Scientist: The target is the outer-membrane lipoprotein carrier protein from Colwelliaceae, which ferries lipoproteins across the periplasm. The binder is a three-helix minibinder of 69 residues.

Target sequence: MQTNFINQSFFRKFALTSILLPVLSLSHSMAYAVETPVNTDNATATLLSPSNEAKEHLMTKLGKLAFFSADFSQKILDSQGELLQQGSGTLAISKPNLVNWKNITPDETLIISDGNTLWFYDPFIEQASAYSLAKSIHNTPILLLTSDEPQLWQQYNVIQQNDVAASGLRFVVMPKDESSQIKKLTLTFSETDNNAVQLSEFSFQDATGQISQISLSKFNSKTEPAATLFSFSLPEGVRLEDKR

Starting binder: MSALEQLVADFKELVDEEEAGTADQEEIKAFEQIVDDQIEYRFLAGFRNPDVRMLAILLRKYRKLAAAR

Modelled complex:
């Protein structure tokens, strides 16, 4: 045989596919610099550097949310800000580390954390995947938000921003580890008349620069979500991919 | 064409070759790993789009074919 499977044609095919390698290998070659936000309209916005005070303020806000449920809408944007997809669903959390994240449109999927296992269920392909919660928390932004372990936050830089025009309070969370596949998490809290904490929006940016923006509605932090939301039973006929 | 769309197209071709018994085993195993990493990363990051769905379908099909060998 004059050729072998690692010839130039094979590597060029891999090279085209390896355009995705920056996503898979951001642990080694790419740090998205998290710049101090620059308000281009320069209208009274207060820009803050990463600080322990910002981190403590965020932890206090999140600490007041022992549980909540909400409806959500989602926009997925590319690195140039172009809309790739819209979606909707429901979200419920209860600390520590209990999550029910249900995508409803465009396709139904279900993410459940039961406190030990992170389940991903896709009924369309009749498959469920099981992940170790402990190994997954740094790559699963909603689990980060539901943790009550203060040491976890030592691995992040936090910037507080005030959006005077929106009367909101925003935090930018950046992992110190340059190999993290989630590069930035942004949390926006709305003000309420009664000092109640309400999360209005969160977004996260991946290694390729894609952004998922999640807007919450029907926010409820007064009624504890039903415990049955946080357990997953493998349906009959569904393949289990066990990655724990 | 995006890099993710290209991955779907390339992996679909390889899975078709595996079904036909002509797939290069080193190549398809390398793609299986790339596809698995993309699905896991995008699922855990909360990104969902049609290309990730198609990768999951193709991966399931490949694994069934490979298990039947």
């Amino acid at each position: 045989m004059q050729t072998n499977f690692i010839n130039q044609s094979f590597f060029r095919k891999f090279a085209l596919t390896s355009i995705l390698l920056p996503v898979l290998s951001l642990s080694h070659s790419m740090a998205y610099a998290v710049e101090t936000p620059v308000n281009t309209d320069n209208a009274t916005a207060t820009l803050l550097s990463p600080s322990n005070e910002a981190k403590e303020h965020l932890m206090t806000k999140l600490g007041k949310l022992a549980f909540f449920s909400a409806d959500f809408s989602q926009k997925i944007l590319d690195s140039q800000g172009e809309l790739l997809q819209q979606g909707s669903g429901t979200l419920a959390i209860s600390k520590p580390n209990l999550v029910n994240w249900k995508n409803i449109t465009p396709d139904e999927t279900l993410i459940i954390s039961d406190g030990n296992t992170l389940w991903f269920y896709d009924p369309f392909i009749e498959q469920a995947s099981a992940y170790s919660l402990a190994k997954s928390i740094h790559n699963t932004p909603i689990l980060l938000l539901t943790s009550d372990e203060p040491q976890l936050w030592q691995q992040y830089n936090v910037i507080q921003q005030n959006d005077v025009a929106a009367s909101g309070l925003r935090f930018v969370v950046m992992p110190k580890d340059e190999s993290s596949q989630i590069k930035k998490l942004t949390l926006t809290f709305s003000e309420t008349d009664n000092n109640a904490v309400q999360l209005s929006e969160f977004s996260f940016q991946d290694a390729t620069g894609q952004i998922s923006q999640i807007s919450l509605s029907k926010f409820n932090s007064k009624t504890e979500p039903a415990a049955t939301l946080f357990s997953f039973s493998l349906p009959e006929g569904v393949r289990l991919e066990d990655k724990r | 064409m995006s890099a993710l769309e290209q991955l779907v197209a390339d992996f679909k071709e390889l899975v078709d070759e595996e079904e036909a018994g002509t797939a290069d085993q080193e190549e398809i195993k390398a793609f299986e790993q790339i596809v698995d990493d993309q699905i896991e990363y995008r699922f855990l990051a909360g990104f969902r789009n049609p290309d990730v769905r198609m990768l999951a379908i193709l991966l399931r099909k490949y694994r069934k074919l490979a298990a039947a060998r």

What is the site like?

Colleague: It is built largely from strands and nearby loops, with aromatic and aliphatic side chains among charged ones. The binder meets it mainly through helix 2, helix 3 and the loop between them. Every structure and outcome here is computed, and none comes from a binding measurement.

Scientist: Take the starting binder as the baseline, to be replaced whenever a variant improves on it. What does tryptophan in place of Glu13 do?

Colleague: Glu13, in helix 1, has no lasting contact with the target. The substitution is predicted to leave the stability of the complex about the same. Tryptophan finds no partner either, although the binder shifts and its Phe31 meets target Ile19.

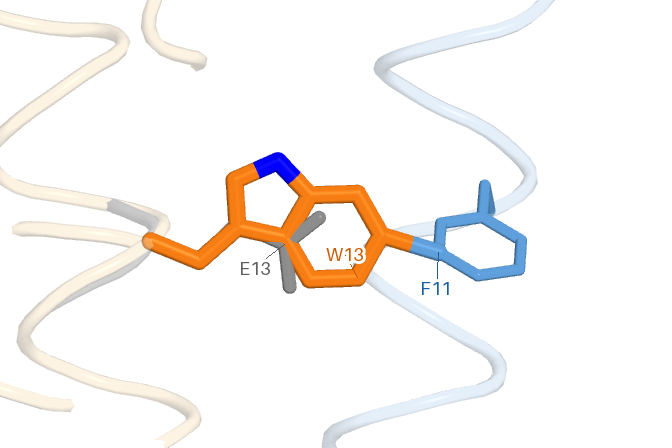
Tryptophan in place of Glu13 near target Phe11, with the old binder overlaid on the new pose, the old side chain gray, the new one orange and target residues blue. Each close-up shows one of several predicted models, with close polar atoms joined by dashes; the text goes by what most predictions agree on, which may be fewer bonds.

Scientist: And tyrosine in place of Gln38?

Colleague: Gln38 sits in helix 2 without engaging the target. Predicted stability hardly changes. The ring makes no consistent contact, so it presumably has little to add.

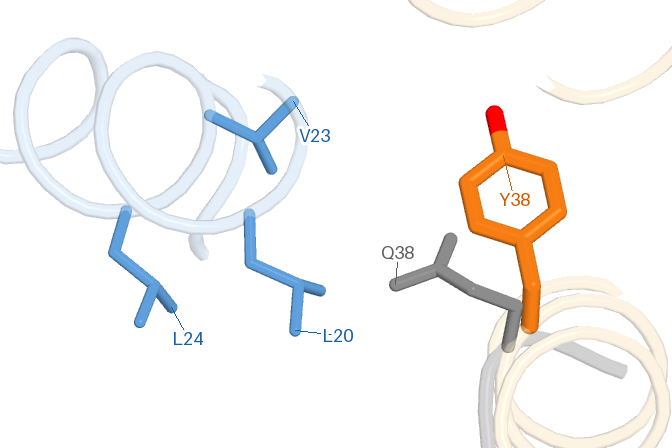
Tyrosine in place of Gln38, with target Leu20, Val23 and Leu24.

Scientist: What about tyrosine in place of Asp10?

Colleague: Asp10, in helix 1, lacks a regular partner on the target. The modelled complex is about as stable as before. Tyrosine rests against target Ala15, apparently too small a contact to matter.

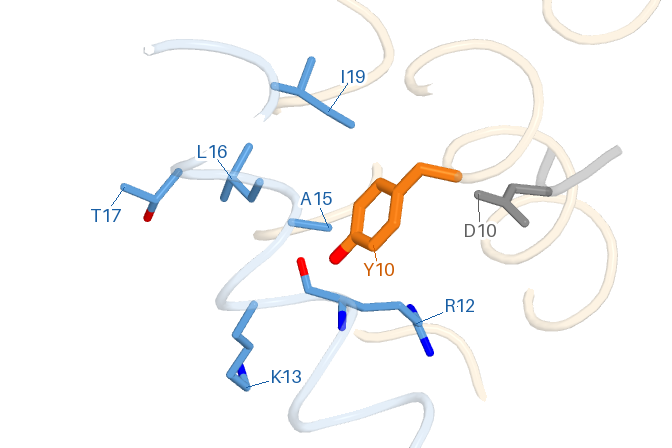
Tyrosine in place of Asp10, with target Arg12, Ala15 and Ile19.

Scientist: How does tryptophan in place of Asp24 fare?

Colleague: Asp24, in the loop before helix 2, only grazes target Phe5. The predicted effect is neutral. Tryptophan settles against nothing on the target, and a large hydrophobic side chain generally helps only when it can bury surface.

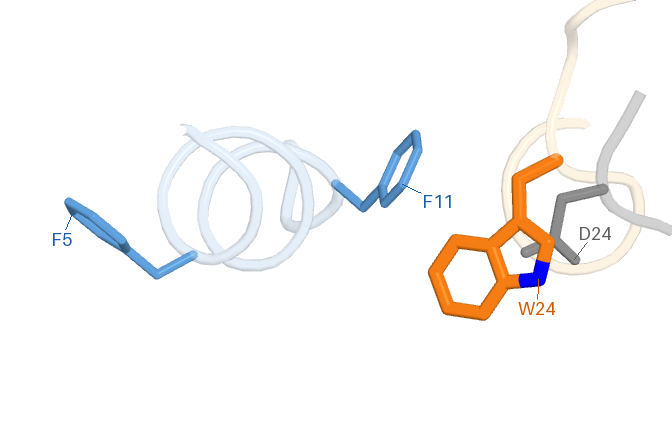
Tryptophan in place of Asp24, with target Phe5 and Phe11.

Scientist: What happens with proline in place of Leu7?

Colleague: Leu7, in helix 1, makes no persistent target contact. The substitution is predicted neither to stabilize nor to destabilize the complex appreciably. The binder moves, bringing its Pro7 and Phe31 against target Phe10, its Asp10 against target Arg12, and its Asp37 into a salt bridge with target Lys243. These gains may offset the strain proline usually puts on a helix.

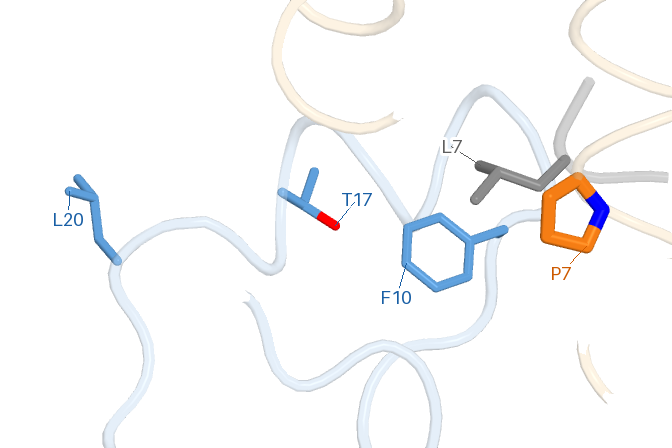
Proline in place of Leu7, with target Phe10, Thr17 and Leu20.

Scientist: And alanine in place of Glu40?

Colleague: Glu40, in helix 2, lies against target Tyr131. Alanine is predicted to stabilize the complex greatly, and this variant becomes the baseline. The binder resettles with Ala40 against both Phe120 and Tyr131 of the target. Binder Ile39 also reaches Phe120, binder Asp10 meets target Arg12, and binder Asp37 pairs with target Lys243. A methyl group probably suits this aromatic surface better than a longer, charged side chain that must shed water to fit.

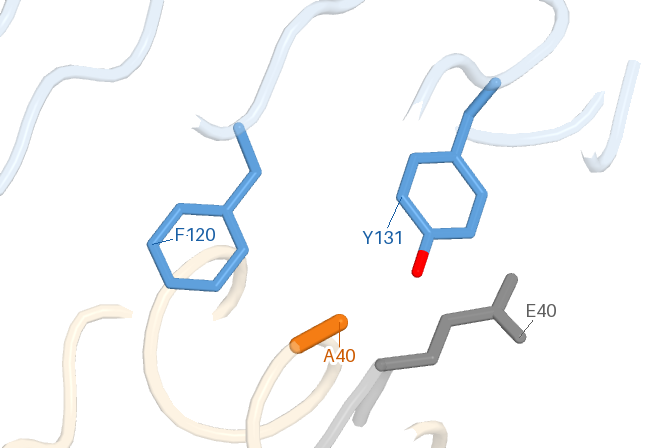
Alanine in place of Glu40, with target Phe120 and Tyr131.

Scientist: On that baseline, what does alanine in place of Arg63 do?

Colleague: Arg63, in helix 3, hydrogen-bonds to target Gln127 and leans on target Arg239 despite their like charges. Removing it is predicted to destabilize the complex. Alanine scarcely reaches Arg239, and the pose changes. Binder Tyr41 and Ala45 gain contacts, but binder Glu32 loses its salt bridge to target Arg239, and binder Asp36 its bond to target Gln127. The arginine's contacts seem to outweigh the repulsion, and it stays.

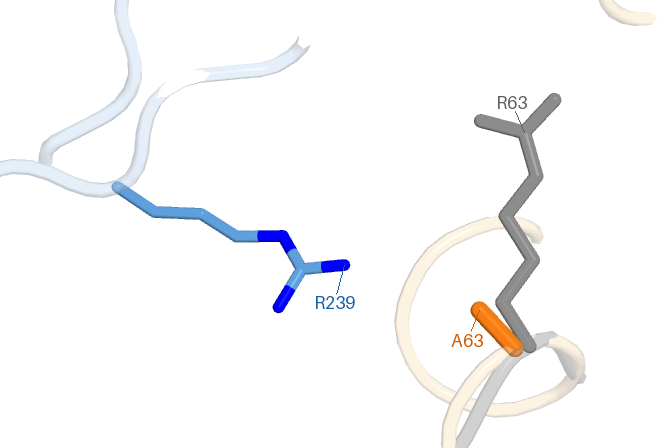
Alanine in place of Arg63 near target Arg239, with the old binder overlaid on the new pose.

Scientist: What about serine in place of Asp36?

Colleague: Asp36, in helix 2, has mixed company on the target: a hydrogen bond to Gln127, a salt bridge to Lys243, and the negative Glu241 close by. Serine is predicted to stabilize the complex and is carried forward. It keeps the bond to Gln127, while binder Gln33 now bonds to target Glu241 and binder Leu59 touches target Ile125. Relief of repulsion likely repays the lost salt bridges, both the one here and that from binder Arg42 to target Asp206.

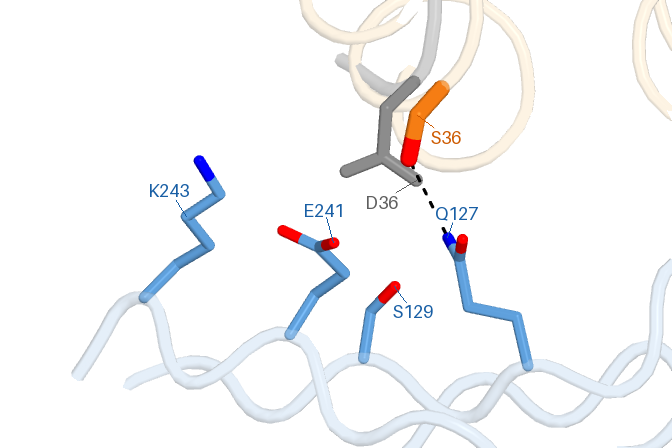
Serine in place of Asp36, with target Gln127, Ser129, Glu241 and Lys243.

Scientist: And tyrosine in place of Phe31?

Colleague: Phe31, in helix 2, rests on target Tyr32 in this baseline. The added hydroxyl is predicted to stabilize the complex, so Tyr31 is kept. It only brushes target Phe10 and Arg12. Binder Gln38 gains contact with target Phe5 and bonds to the backbone of target Asn4 and Ile6, while binder Ala3 and Leu7 let go of target Glu35 and Tyr32. The tyrosine's own contacts don't explain the gain.

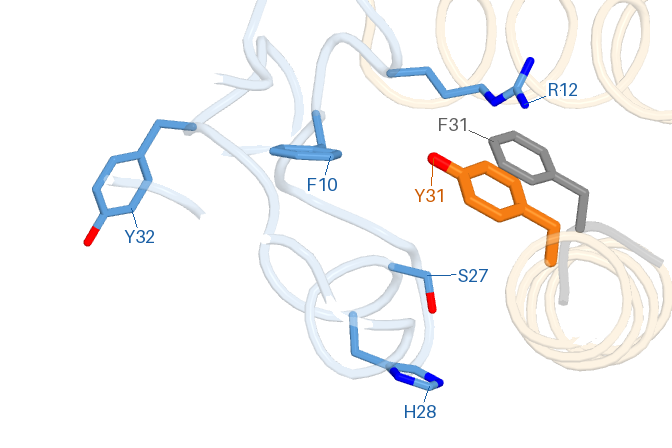
Tyrosine in place of Phe31, with target Phe10, Arg12, His28 and Tyr32.

Scientist: How does glutamine in place of Leu14 fare?

Colleague: Leu14, in helix 1, lies along target Arg12. The prediction is that glutamine destabilizes the complex. It holds no target contact, and as the binder shifts, its Asp10, Glu13 and Glu17 all lose Arg12, though its Glu27 meets target Phe10. Leucine may support the arginine's nonpolar stem, positioning the charged tip among those acids.

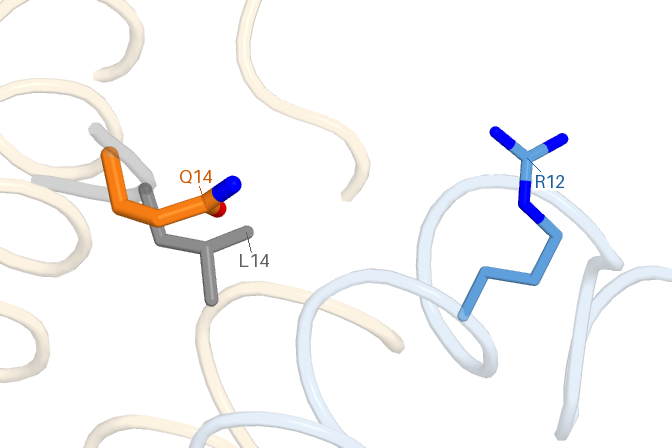
Glutamine in place of Leu14, with target Arg12.

Scientist: What happens with leucine in place of Ala40?

Colleague: Ala40 sits against target Phe120 and Tyr131. Leucine is predicted to destabilize the complex severely. It touches both rings and also target Ser129, and binder Phe47 gains target Ile76, but binder Gln33 and Gln38 lose contacts. Since glutamate and leucine both fare far worse than alanine, size is the likely issue: a bigger side chain may keep helix 2 from seating properly.

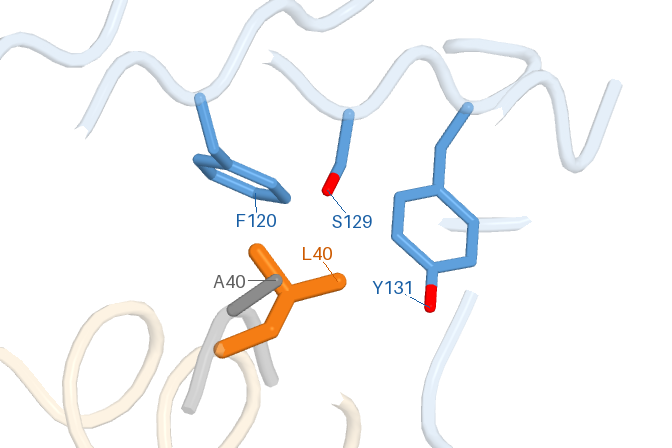
Leucine in place of Ala40, with target Phe120, Ser129 and Tyr131.

Scientist: And tryptophan in place of Glu27?

Colleague: Glu27, early in helix 2, forms a salt bridge with target Arg12. This substitution is predicted to destabilize the complex. Tryptophan lies against target Phe5 and Ser9, while binder Gln38 loses target Asn4 and Phe5, and binder Asp10 loses target Arg12. The new packing seems a poor trade for the charge pair and the displaced contacts.

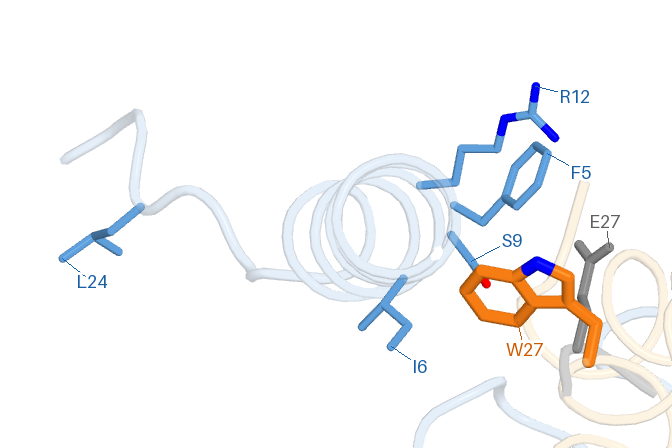
Tryptophan in place of Glu27, with target Phe5, Ser9 and Arg12.

Scientist: What does aspartate in place of Ser2 do?

Colleague: Ser2, just before helix 1, skims target Ala33 and Val34. Computed stability is essentially unchanged, and the baseline stands. Aspartate has no lasting partner, although binder Tyr31 engages target Arg12 more closely. This position probably contributes little.

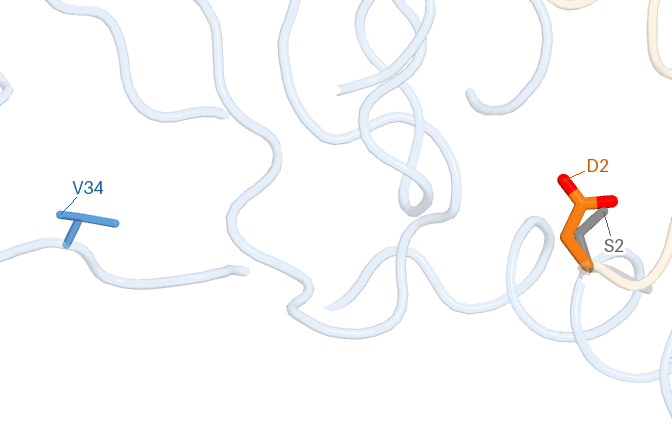
Aspartate in place of Ser2, with target Val34.

Scientist: What about phenylalanine in place of Leu44?

Colleague: Leu44, late in helix 2, nestles among target Ile111, Leu118, Phe120 and Tyr131. The ring is predicted to destabilize the complex. It retains only Leu118 and Tyr131, the binder moves, and its Gln38 loses hold of the target's N-terminal segment. Both side chains are hydrophobic, so the branched shape of leucine probably fits this patch better.

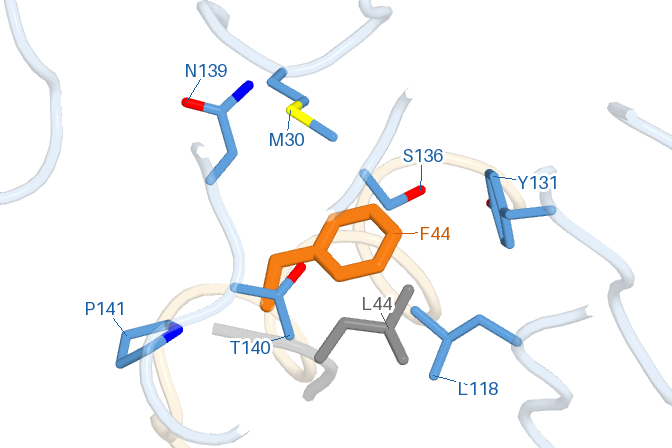
Phenylalanine in place of Leu44, with target Leu118, Tyr131 and Asn139.

Scientist: And glycine in place of Arg60?

Colleague: Arg60, in helix 3, lies across target Phe124. Glycine is predicted to destabilize the complex strongly. That contact vanishes and the pose changes, separating binder Glu32, Gln33 and Ser36 from target Arg239, Glu241 and Gln127. New contacts from binder Tyr41 and Arg42 don't compensate. Lost packing and glycine's tendency to loosen helices could both contribute.

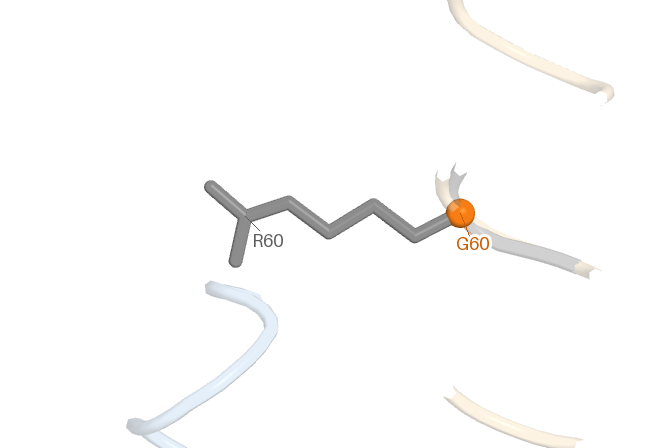
Glycine in place of Arg60, with the old binder overlaid on the new pose and no target residue near enough to draw.

Scientist: How does serine in place of Phe43 fare?

Colleague: Phe43, in helix 2, contacts target Thr109 and Phe120. Serine is predicted to stabilize the complex, and it joins the baseline. It still touches Phe120. The backbone of binder Ala3 and Leu4 bonds to target Glu35, and binder Leu7 returns to target Tyr32, while binder Gln38 releases the target's N-terminal segment. As at position 40, less bulk against Phe120 may let the binder seat more comfortably.

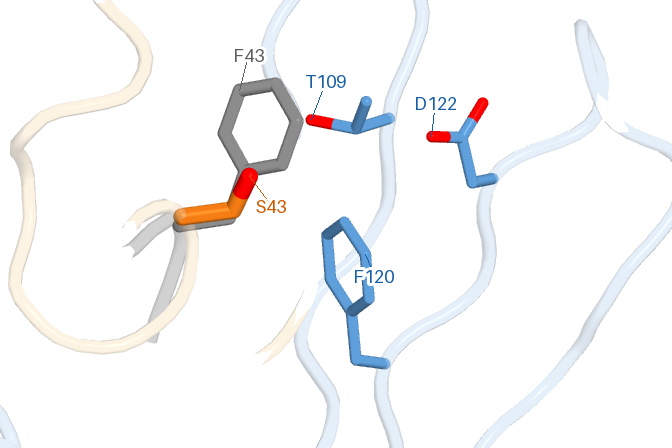
Serine in place of Phe43, with target Thr109, Phe120 and Asp122.

Scientist: What happens with proline in place of Glu13?

Colleague: In this baseline, Glu13 makes a salt bridge with target Arg12. The complex is predicted to be about equally stable with proline, so glutamate stays. Proline hardly meets Arg12, and the binder shifts: its Ala3, Leu4 and Leu7 lose their contacts while its Arg48 settles against target Asp107. With tryptophan also neutral earlier, the position seems tolerant, though the contacts don't show why these losses cost so little.

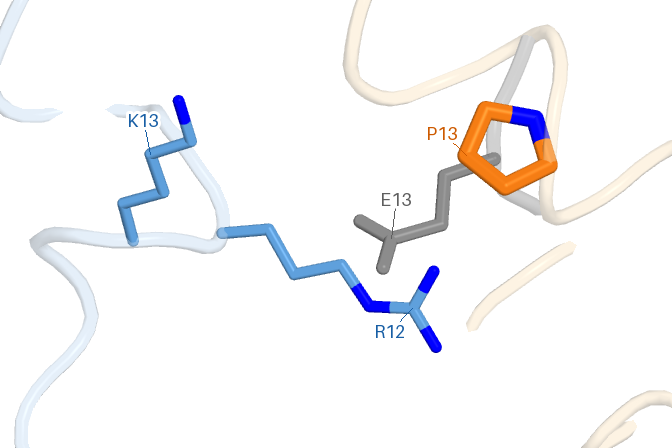
Proline in place of Glu13, with target Arg12 and Lys13.

Scientist: And serine in place of Gly46?

Colleague: Gly46, in the loop after helix 2, hydrogen-bonds through its backbone to target Gln74 and Ser212. No real change in stability is predicted, and glycine remains. Serine preserves those bonds, adds a side-chain bond to Ser212, and touches target Trp101 and Phe204. Meanwhile the start of binder helix 1 trades target Glu35 and Tyr32 for Ile6, Asn7 and Gln8. Gains and losses may simply cancel.

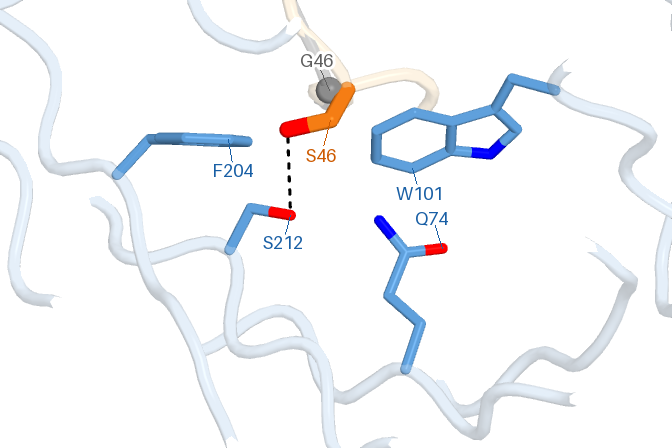
Serine in place of Gly46, with target Gln74, Trp101, Phe204 and Ser212.

Scientist: Which design comes out best overall?

Colleague: The one with tyrosine in place of Phe31, serine in place of Asp36, alanine in place of Glu40 and serine in place of Phe43. Together these are predicted to stabilize the complex greatly relative to the start, and the interface is modelled with confidence.

Its sequence: MSALEQLVADFKELVDEEEAGTADQEEIKAYEQIVSDQIAYRSLAGFRNPDVRMLAILLRKYRKLAAAR

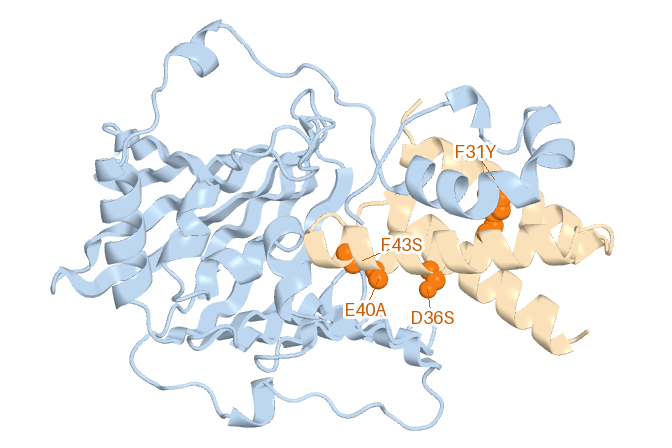
The whole final complex, with the target pale blue, the binder pale orange and side chains that differ from the start as orange spheres.

Scientist: So what does this target want from a binder?

Colleague: The predictions favor small side chains where helix 2 crosses target Phe120 and Tyr131: alanine at 40 above all, and serine at 43. Beside them, leucine at 44 fits the hydrophobic patch. At 36 they favor a neutral hydrogen-bonding residue that reaches target Gln127 without repelling target Glu241. At 31 they favor tyrosine, which in the final model hydrogen-bonds to target His28 and Tyr32.

They also favor keeping binder Arg60 against target Phe124, binder Arg63 bonded to target Gln127, and a nonpolar Leu14 and acidic Glu27 around target Arg12. In the binder's loop, Phe47 lies against the strands around target Phe204 and Ile211, and Arg48 pairs with target Asp107 and Asp122, though no variant tests either.

Scientist: And what should a designer avoid?

Colleague: The predictions go against bulk at binder positions 40 and 43, negative charge at 36, phenylalanine at 44, glutamine at 14, tryptophan at 27, and stripping the long side chains from 60 or 63. Adding aromatic rings where the binder hardly meets the target brings no predicted benefit.